# Shaping a minibinder against an SCP2 domain

The target is an SCP2 domain-containing protein from Actinomycetota: MIEDILKQFKSNLTDKNIDLSSIYFEITDIDKTFNLDSCVQINSSIEDGKFLKFKISTENLLLIVKGKKHPEDLLFNEKVKISGDISILAP

The starting design is an 86-residue minibinder: SMSARELMREIIRTLAEILDVLERMERRRERGEATAAAEAADRRELRRLRRRLRRLRRELKRVLPPGEENNQGGLKSLAAKGAANN

Predicted complex (target, then binder):
Amino acid sequence: MIEDILKQFKSNLTDKNIDLSSIYFEITDIDKTFNLDSCVQINSSIEDGKFLKFKISTENLLLIVKGKKHPEDLLFNEKVKISGDISILAP
Amino acid sequence: SMSARELMREIIRTLAEILDVLERMERRRERGEATAAAEAADRRELRRLRRRLRRLRRELKRVLPPGEENNQGGLKSLAAKGAANN
């Protein structure tokens, strides 16, 4: 389920210059973390270096993917927590 | 007038400021130091930064080529393609 949602998230992206391998999603309702590029769960801590992590529920991630909410609106409503290097979104 | 590249940098800088405020709020809550006054002050700063983001995105939209409105950078570039964004 999360893998399919992340595949749709990837397909929605228009900016090809973003390094997806540096972006991670921690899914709070299942307490699992996924890499956006592979769409696969990681079993270890995020590697050293530049990364961007979104901490979000499955429900809110689906709202983003379906275009019903923007990540920015969720950020200001504290429905997503973002940590790491935001400059990854403007390579 | 600022170029699209310069506007994008300002959008990213503004997002970084927003993340810093949100992190400060979280740290206060974790330490039991969050007061109503501190929370209210942080919320006012977030509103100011959000207004700044809206202004920067409007300016970016004005300087972008036609048909590139969804390439507004930052978190907006992660929105679903073609979705209405009010």
């Amino acid at each position: 389920m999360i893998e399919d949602i992340l595949k749709q998230f990837k397909s929605n992206l228009t900016d090809k210059n973003i390094d997806l391998s540096s972006i991670y999603f921690e899914i709070t309702d299942i307490d699992k973390t996924f890499n956006l590029d592979s769409c696969v769960q990681i079993n270890s801590s995020i590697e050293d270096g530049k990364f961007l992590k979104f901490k979000i529920s499955t429900e809110n991630l689906l709202l983003i993917v379906k275009g019903k909410k923007h990540p920015e609106d969720l950020l200001f409503n504290e429905k997503v927590k973002i940590s790491g290097d935001i400059s990854i979104l403007a390579p | 007038s600022m170029s699209a590249r310069e506007l994008m940098r300002e959008i990213i800088r503004t997002l970084a400021e927003i993340l810093d405020v949100l992190e400060r709020m979280e740290r206060r809550r974790e330490r039991g130091e969050a007061t109503a006054a501190a929370e209210a002050a942080d919320r006012r700063e977030l509103r100011r930064l959000r207004r700044r983001l809206r202004r920067l995105r409007r300016e970016l939209k004005r300087v972008l080529p036609p048909g590139e409105e969804n390439n507004q950078g930052g978190l907006k570039s992660l929105a679903a393609k073609g979705a209405a964004n009010n």

The binder has two helices and a looping tail. The helices cover the target's hydrophobic L75, F76, I82 and I86, with acidic E72, D73 and E78 alongside, while the tail reaches toward the target's F9, F54 and L89. All structures and binding outcomes here are computed predictions, not measurements.

## The target's F76 surface and the binder's tail

The first trial is L22I + A80V. Binder L22 rests against target L75, while A80, in the tail, grazes target N12, I64, V65 and G67. With both mutations, the complex is predicted to form less readily than with the starting design, our running best. I22 still meets target L75 and V80 settles against N12, so the contacts offer no clear explanation.

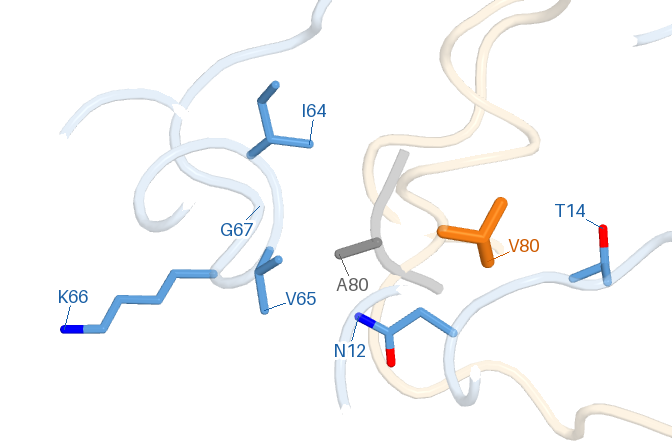
A80V near target N12, I64, V65 and G67, with the old side chain gray, the new one orange and the target blue. The close-ups each come from a single predicted structure, whose polar contacts are dashed; only those that persist from model to model count as bonds in the text.

Next comes R50K + L78M. Binder R50 forms a salt bridge with target D73 and leans on F76; binder L78 nestles among target F9, L13, F54 and L89. Here's what the pair does to predicted affinity: it leaves it about unchanged. K50 keeps F76 without the bridge, and M78 keeps leucine's partners. Preserving charge at one position and hydrophobicity at the other seems sufficient.

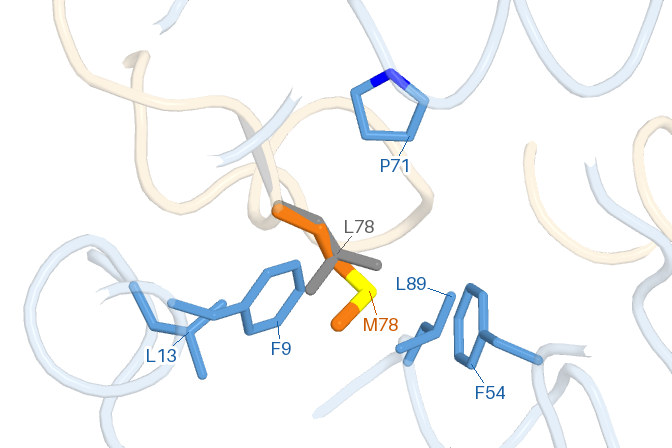
L78M with target F9, L13, F54 and L89.

L75N changes the tail leucine that contacts target F54, E72, I82 and L89. Predicted binding goes down against the running best. N75 finds no lasting partner, and the binder shifts, with its R57 now hydrogen-bonding to target H70. A polar amide is probably a poor substitute in this mostly greasy spot.

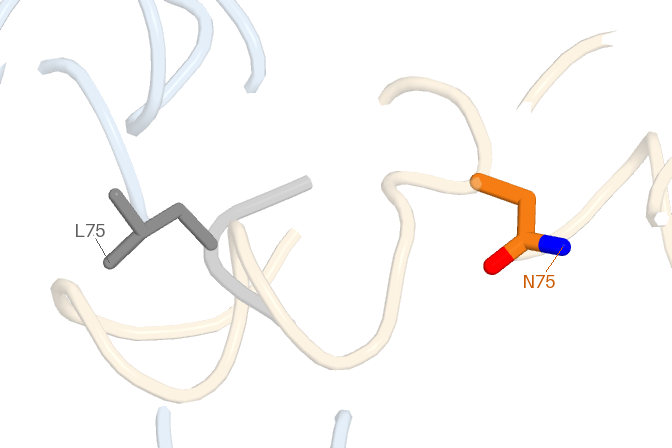
L75N, with the old binder overlaid on the new pose.

I18Y replaces a first-helix residue lying against target F76. Its modelled binding is judged equivalent to the running best's. Y18 reaches both target L75 and F76, but binder L22 loses target L75, and the R29 and R50 salt bridges to target E78 and D73 disappear. The gain and losses may cancel.

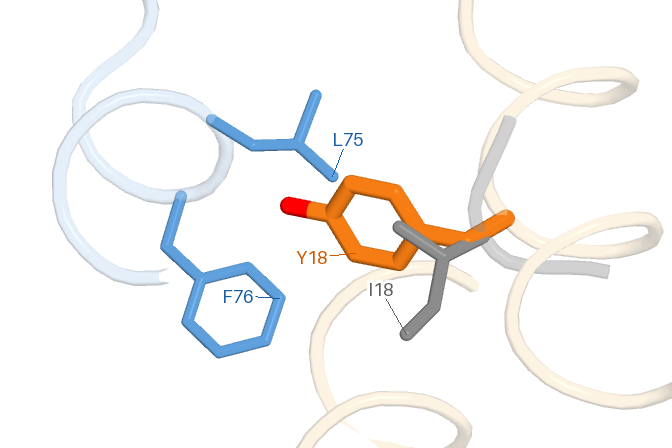
I18Y beside target L75 and F76.

In E26L + L53E, binder E26 starts out brushing target K81, and L53 sits against target F76. Compared with the running best, this variant shows a large loss of predicted affinity. No reliable bound arrangement emerges. Putting a negative charge beside target F76 and E72 is a plausible cause, but E26L could contribute too.

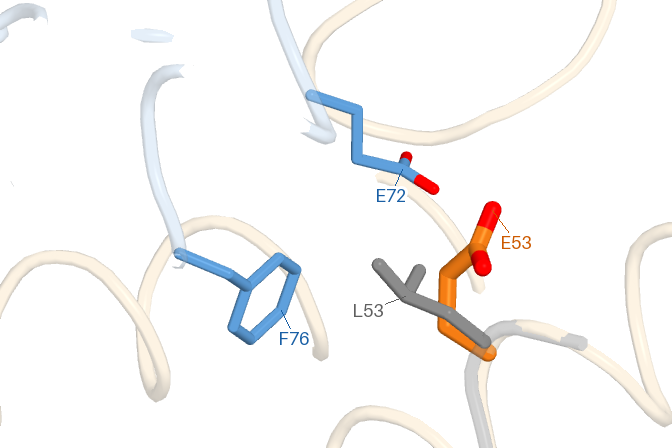
L53E near target E72 and F76, with the variant overlaid on the earlier pose.

R50L swaps the arginine touching target D73 and F76 for leucine. The prediction is that it renders the binder far less potent, and the complex cannot be modelled with confidence. Since lysine was tolerated without the bridge, what matters is probably a positive charge near the acidic patch, more than one particular pairing.

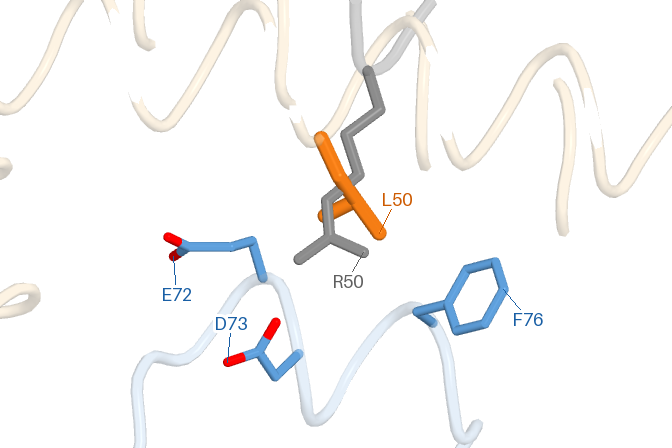
R50L with target E72, D73 and F76.

L46I + L75A alters binder L46, at the fringe of target F76, and again the tail leucine against target F54, E72, I82 and L89. The complex is expected to form much less readily. The binder repositions, with I46 against target F76 and A75 against F9. Given L75N, losing the leucine's hydrophobic bulk is the likelier cause, though neither mutation is isolated.

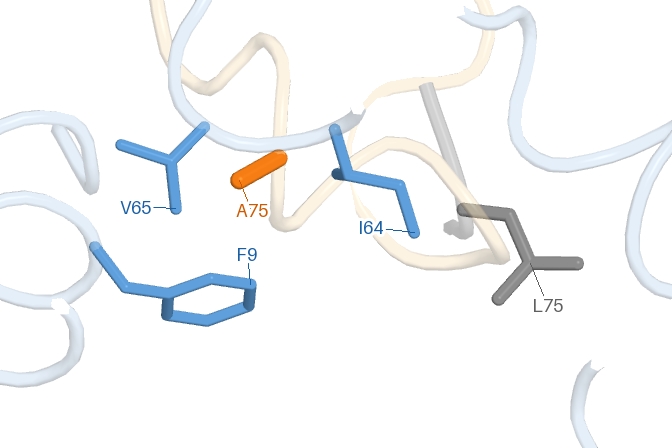
L75A near target F9, I64 and V65, with the old binder overlaid on the new pose.

A80V now comes alone, replacing the alanine that skims target N12, I64, V65 and G67. Its effect on computed affinity is essentially nil. V80 only grazes target H70. This points to L22I as the first trial's liability, perhaps because a beta-branched side chain fits that helical position less well.

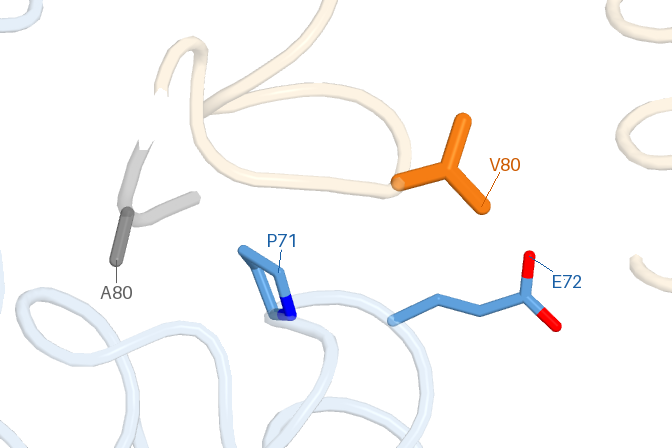
A80V near target P71 and E72, with the old binder overlaid on the new pose.

## Around target E78, I86 and A90

R43E reverses the charge of a second-helix residue that forms a salt bridge with target E78. Modelled binding drops below the running best. E43 has no steady partner, and binder L75 loses target L89. Repulsion between the glutamates is a likely reason.

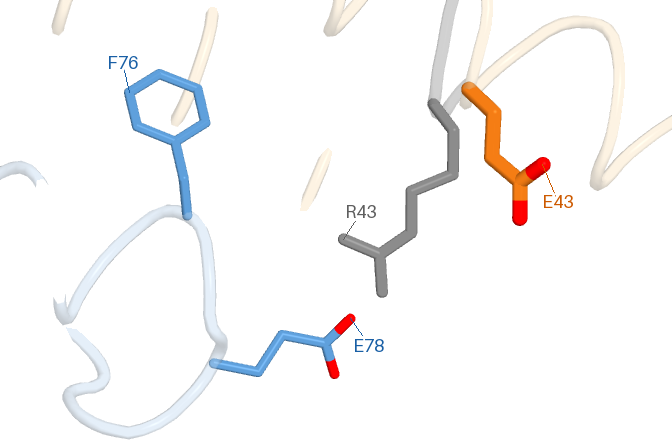
R43E with target F76 and E78.

I12V + A80Y shrinks binder I12, which touches target I86, S87 and A90, and enlarges the loosely engaged A80. Predicted binding is judged on par with the running best. V12 retains those partners, while Y80 lies against target N12 and G67. Both positions appear forgiving about size.

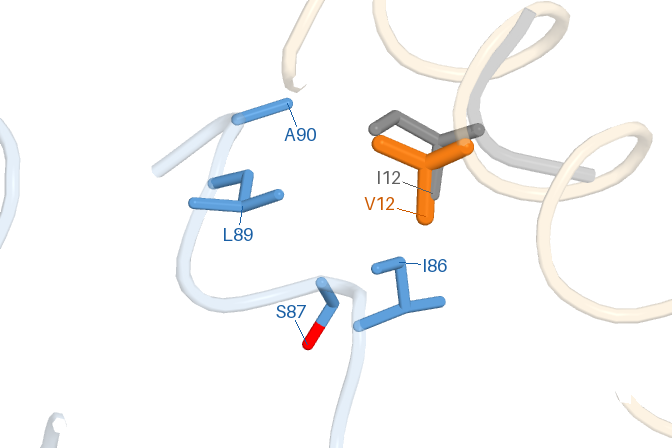
I12V with target I86, S87, L89 and A90.

M8Q changes the first-helix methionine resting on target A90. Compared with the running best, it shows a gain in predicted affinity and is carried forward. Q8 lies against target P91 instead. Binder E23 gains a salt bridge to target K81, and binder R43 and G74 hydrogen-bond to the backbones of target F76 and L89 respectively, although binder L75 loses target F54 and L89. Glutamine may suit this edge better, letting the wider interface resettle.

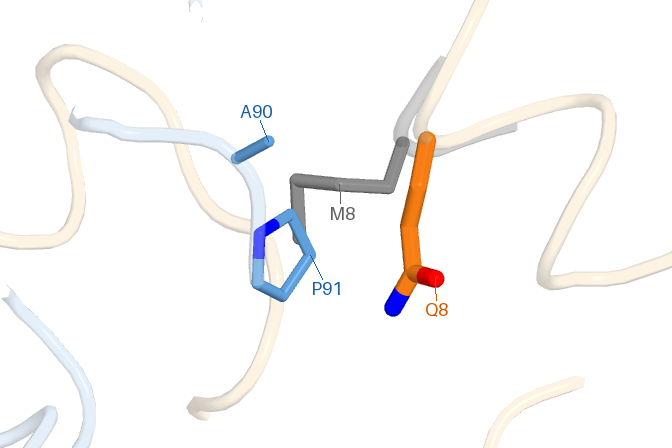
M8Q beside target A90 and P91.

On that design, L15M + R43V changes binder L15, against target I86, and R43, which holds target E78 and the F76 backbone. The pair is predicted to make the binder much less potent. M15 still meets I86, but V43 has no stable contact. Binder L75 regains target F54, while Q8, L22 and E23 lose target P91, E78 and K81 respectively. As with R43E, removing arginine probably hurts, though L15M may share the blame.

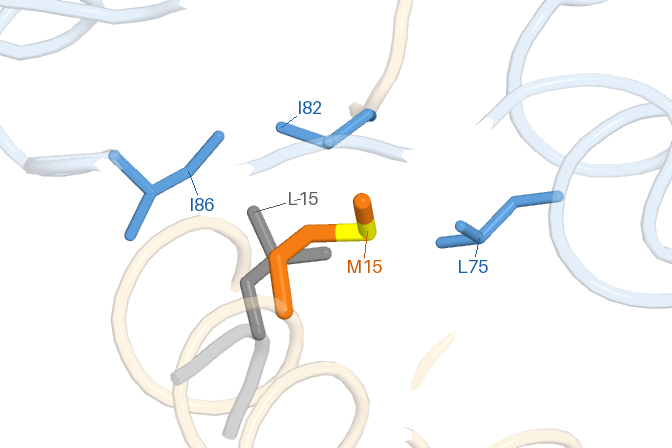
L15M with target L75, I82 and I86.

In L22F + K76A, binder L22 currently touches target L75 and E78, and K76 just brushes target H70. With these mutations, the complex is predicted to form more readily, so both join M8Q in the running best. F22 adds target F76 to leucine's partners, A76 remains marginal, and binder L75 picks up target P71. The aromatic ring plausibly covers this patch more fully, but removing a lysine may also help.

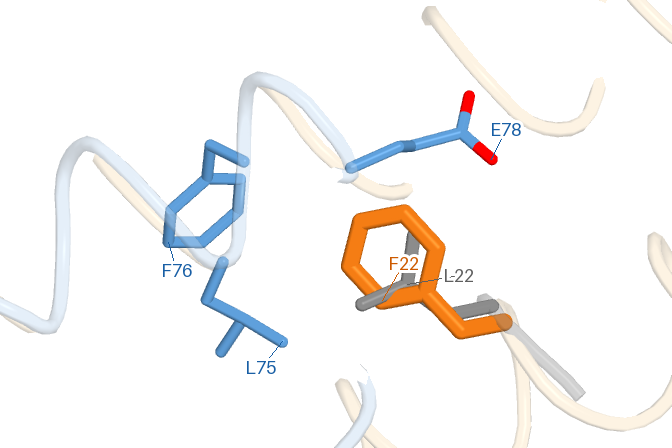
L22F with target L75, F76 and E78.

L15K + A16G changes neighbors facing target I86, with L15 against it and A16 only skimming it. Here's the effect on predicted affinity: it falls sharply. Both positions keep their relation to I86, but binder I12, L19 and L75 lose target L89, L75 and P71 respectively. Lysine brings charge to a hydrophobic surface and glycine tends to loosen helices, so either could be responsible.

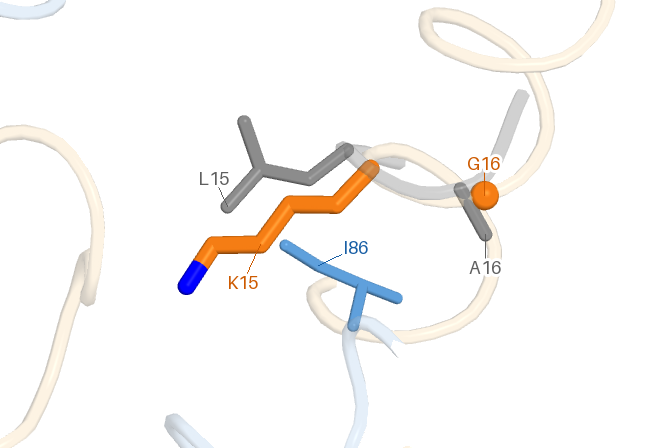
L15K + A16G beside target I86.

## Target L89 and the acidic rim

L78D replaces the tail leucine now seated against target F9, F54 and L89. Predicted binding is down from the running best. D78 makes no lasting contact and the binder shifts: its R50 and R54 engage target E72, while Q8, L19 and E26 lose target P91, L75 and K81 respectively. This pocket, which accepted methionine, probably disfavors a short, charged side chain.

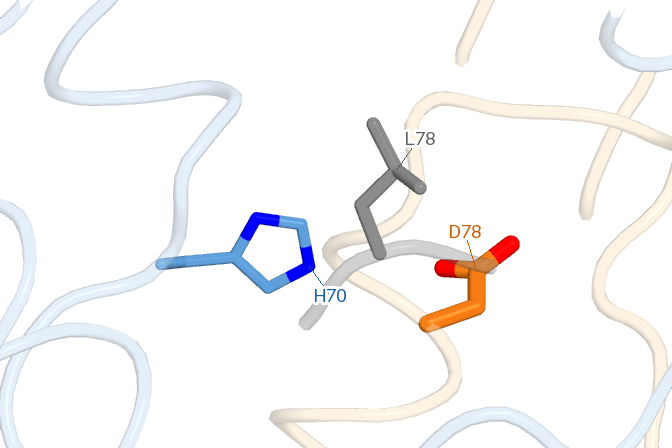
L78D near target H70, with the old binder overlaid on the new pose.

I12Y enlarges the binder residue touching target I86, S87, L89 and A90. Its computed binding is judged equivalent to the running best's. Y12 trades S87 for P91 and hydrogen-bonds to the L89 backbone. As valine also suggested, this position seems to have room for variety, and the new bond brings no evident advantage.

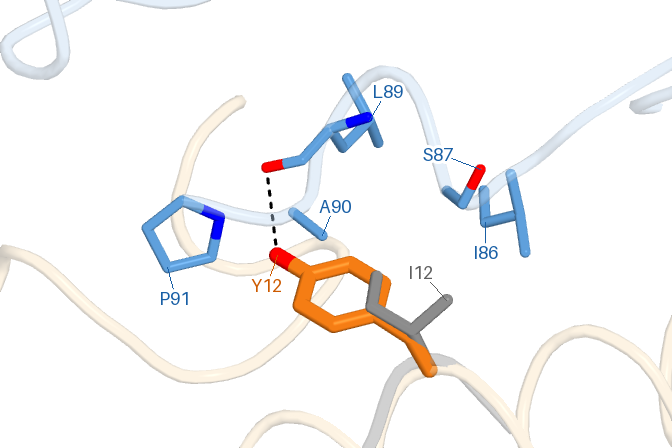
I12Y with target I86, S87, L89, A90 and P91.

R50K + N85L changes binder R50, now bridging to target E72 and D73 while touching F76, and N85, which lies against target H70 and E72 and hydrogen-bonds to the latter. Compared with the running best, predicted affinity shows no real change. K50 keeps only F76, and L85 keeps both neighbors without the hydrogen bond. Binder L46 loses target F76, but R54 takes up bridges to E72 and D73, which may compensate.

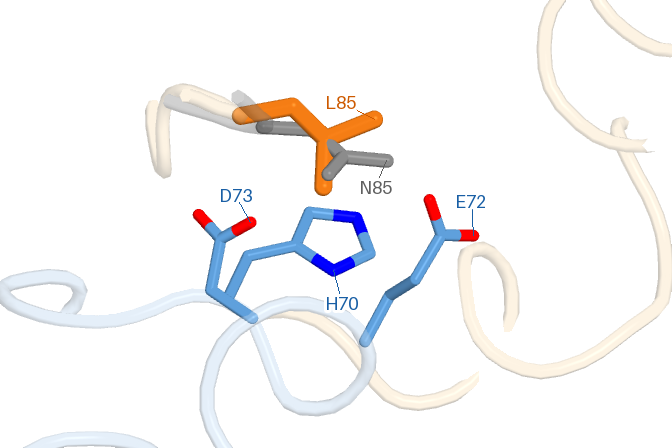
N85L with target H70, E72 and D73.

## What the target wants

The best design carries M8Q + L22F + K76A: SMSARELQREIIRTLAEILDVFERMERRRERGEATAAAEAADRRELRRLRRRLRRLRRELKRVLPPGEENNQGGLASLAAKGAANN

It is predicted to bind far better than the start, with a confidently modelled interface.

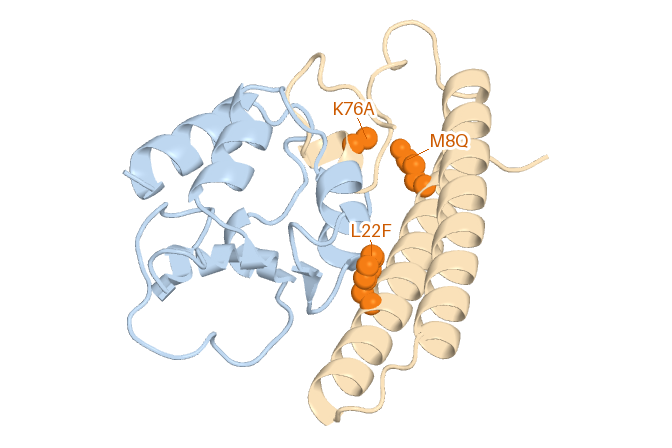
The final complex, with the target pale blue, the binder pale orange and side chains that differ from the start as orange spheres.

The predictions favor a hydrophobic center bordered by positive charge. Binder L15, I18, L19 and F22 cover target L75, F76, I82 and I86, with phenylalanine at 22 favored alongside alanine at 76. In the tail, leucine at 75 and leucine or methionine at 78 appear to act as anchors. At the rim, the models favor arginine at 43 facing target E78, arginine or lysine at 50 near target E72 and D73, and glutamine at 8 beside target P91. Binder positions 12, 18, 80 and 85 tolerate the substitutions tried.

The predictions disfavor small or polar replacements for the tail anchors and any loss of positive charge at 43 or 50. On less certain evidence from paired mutations, they also argue against isoleucine at 22, glycine at 16, and charged side chains at 15 or 53.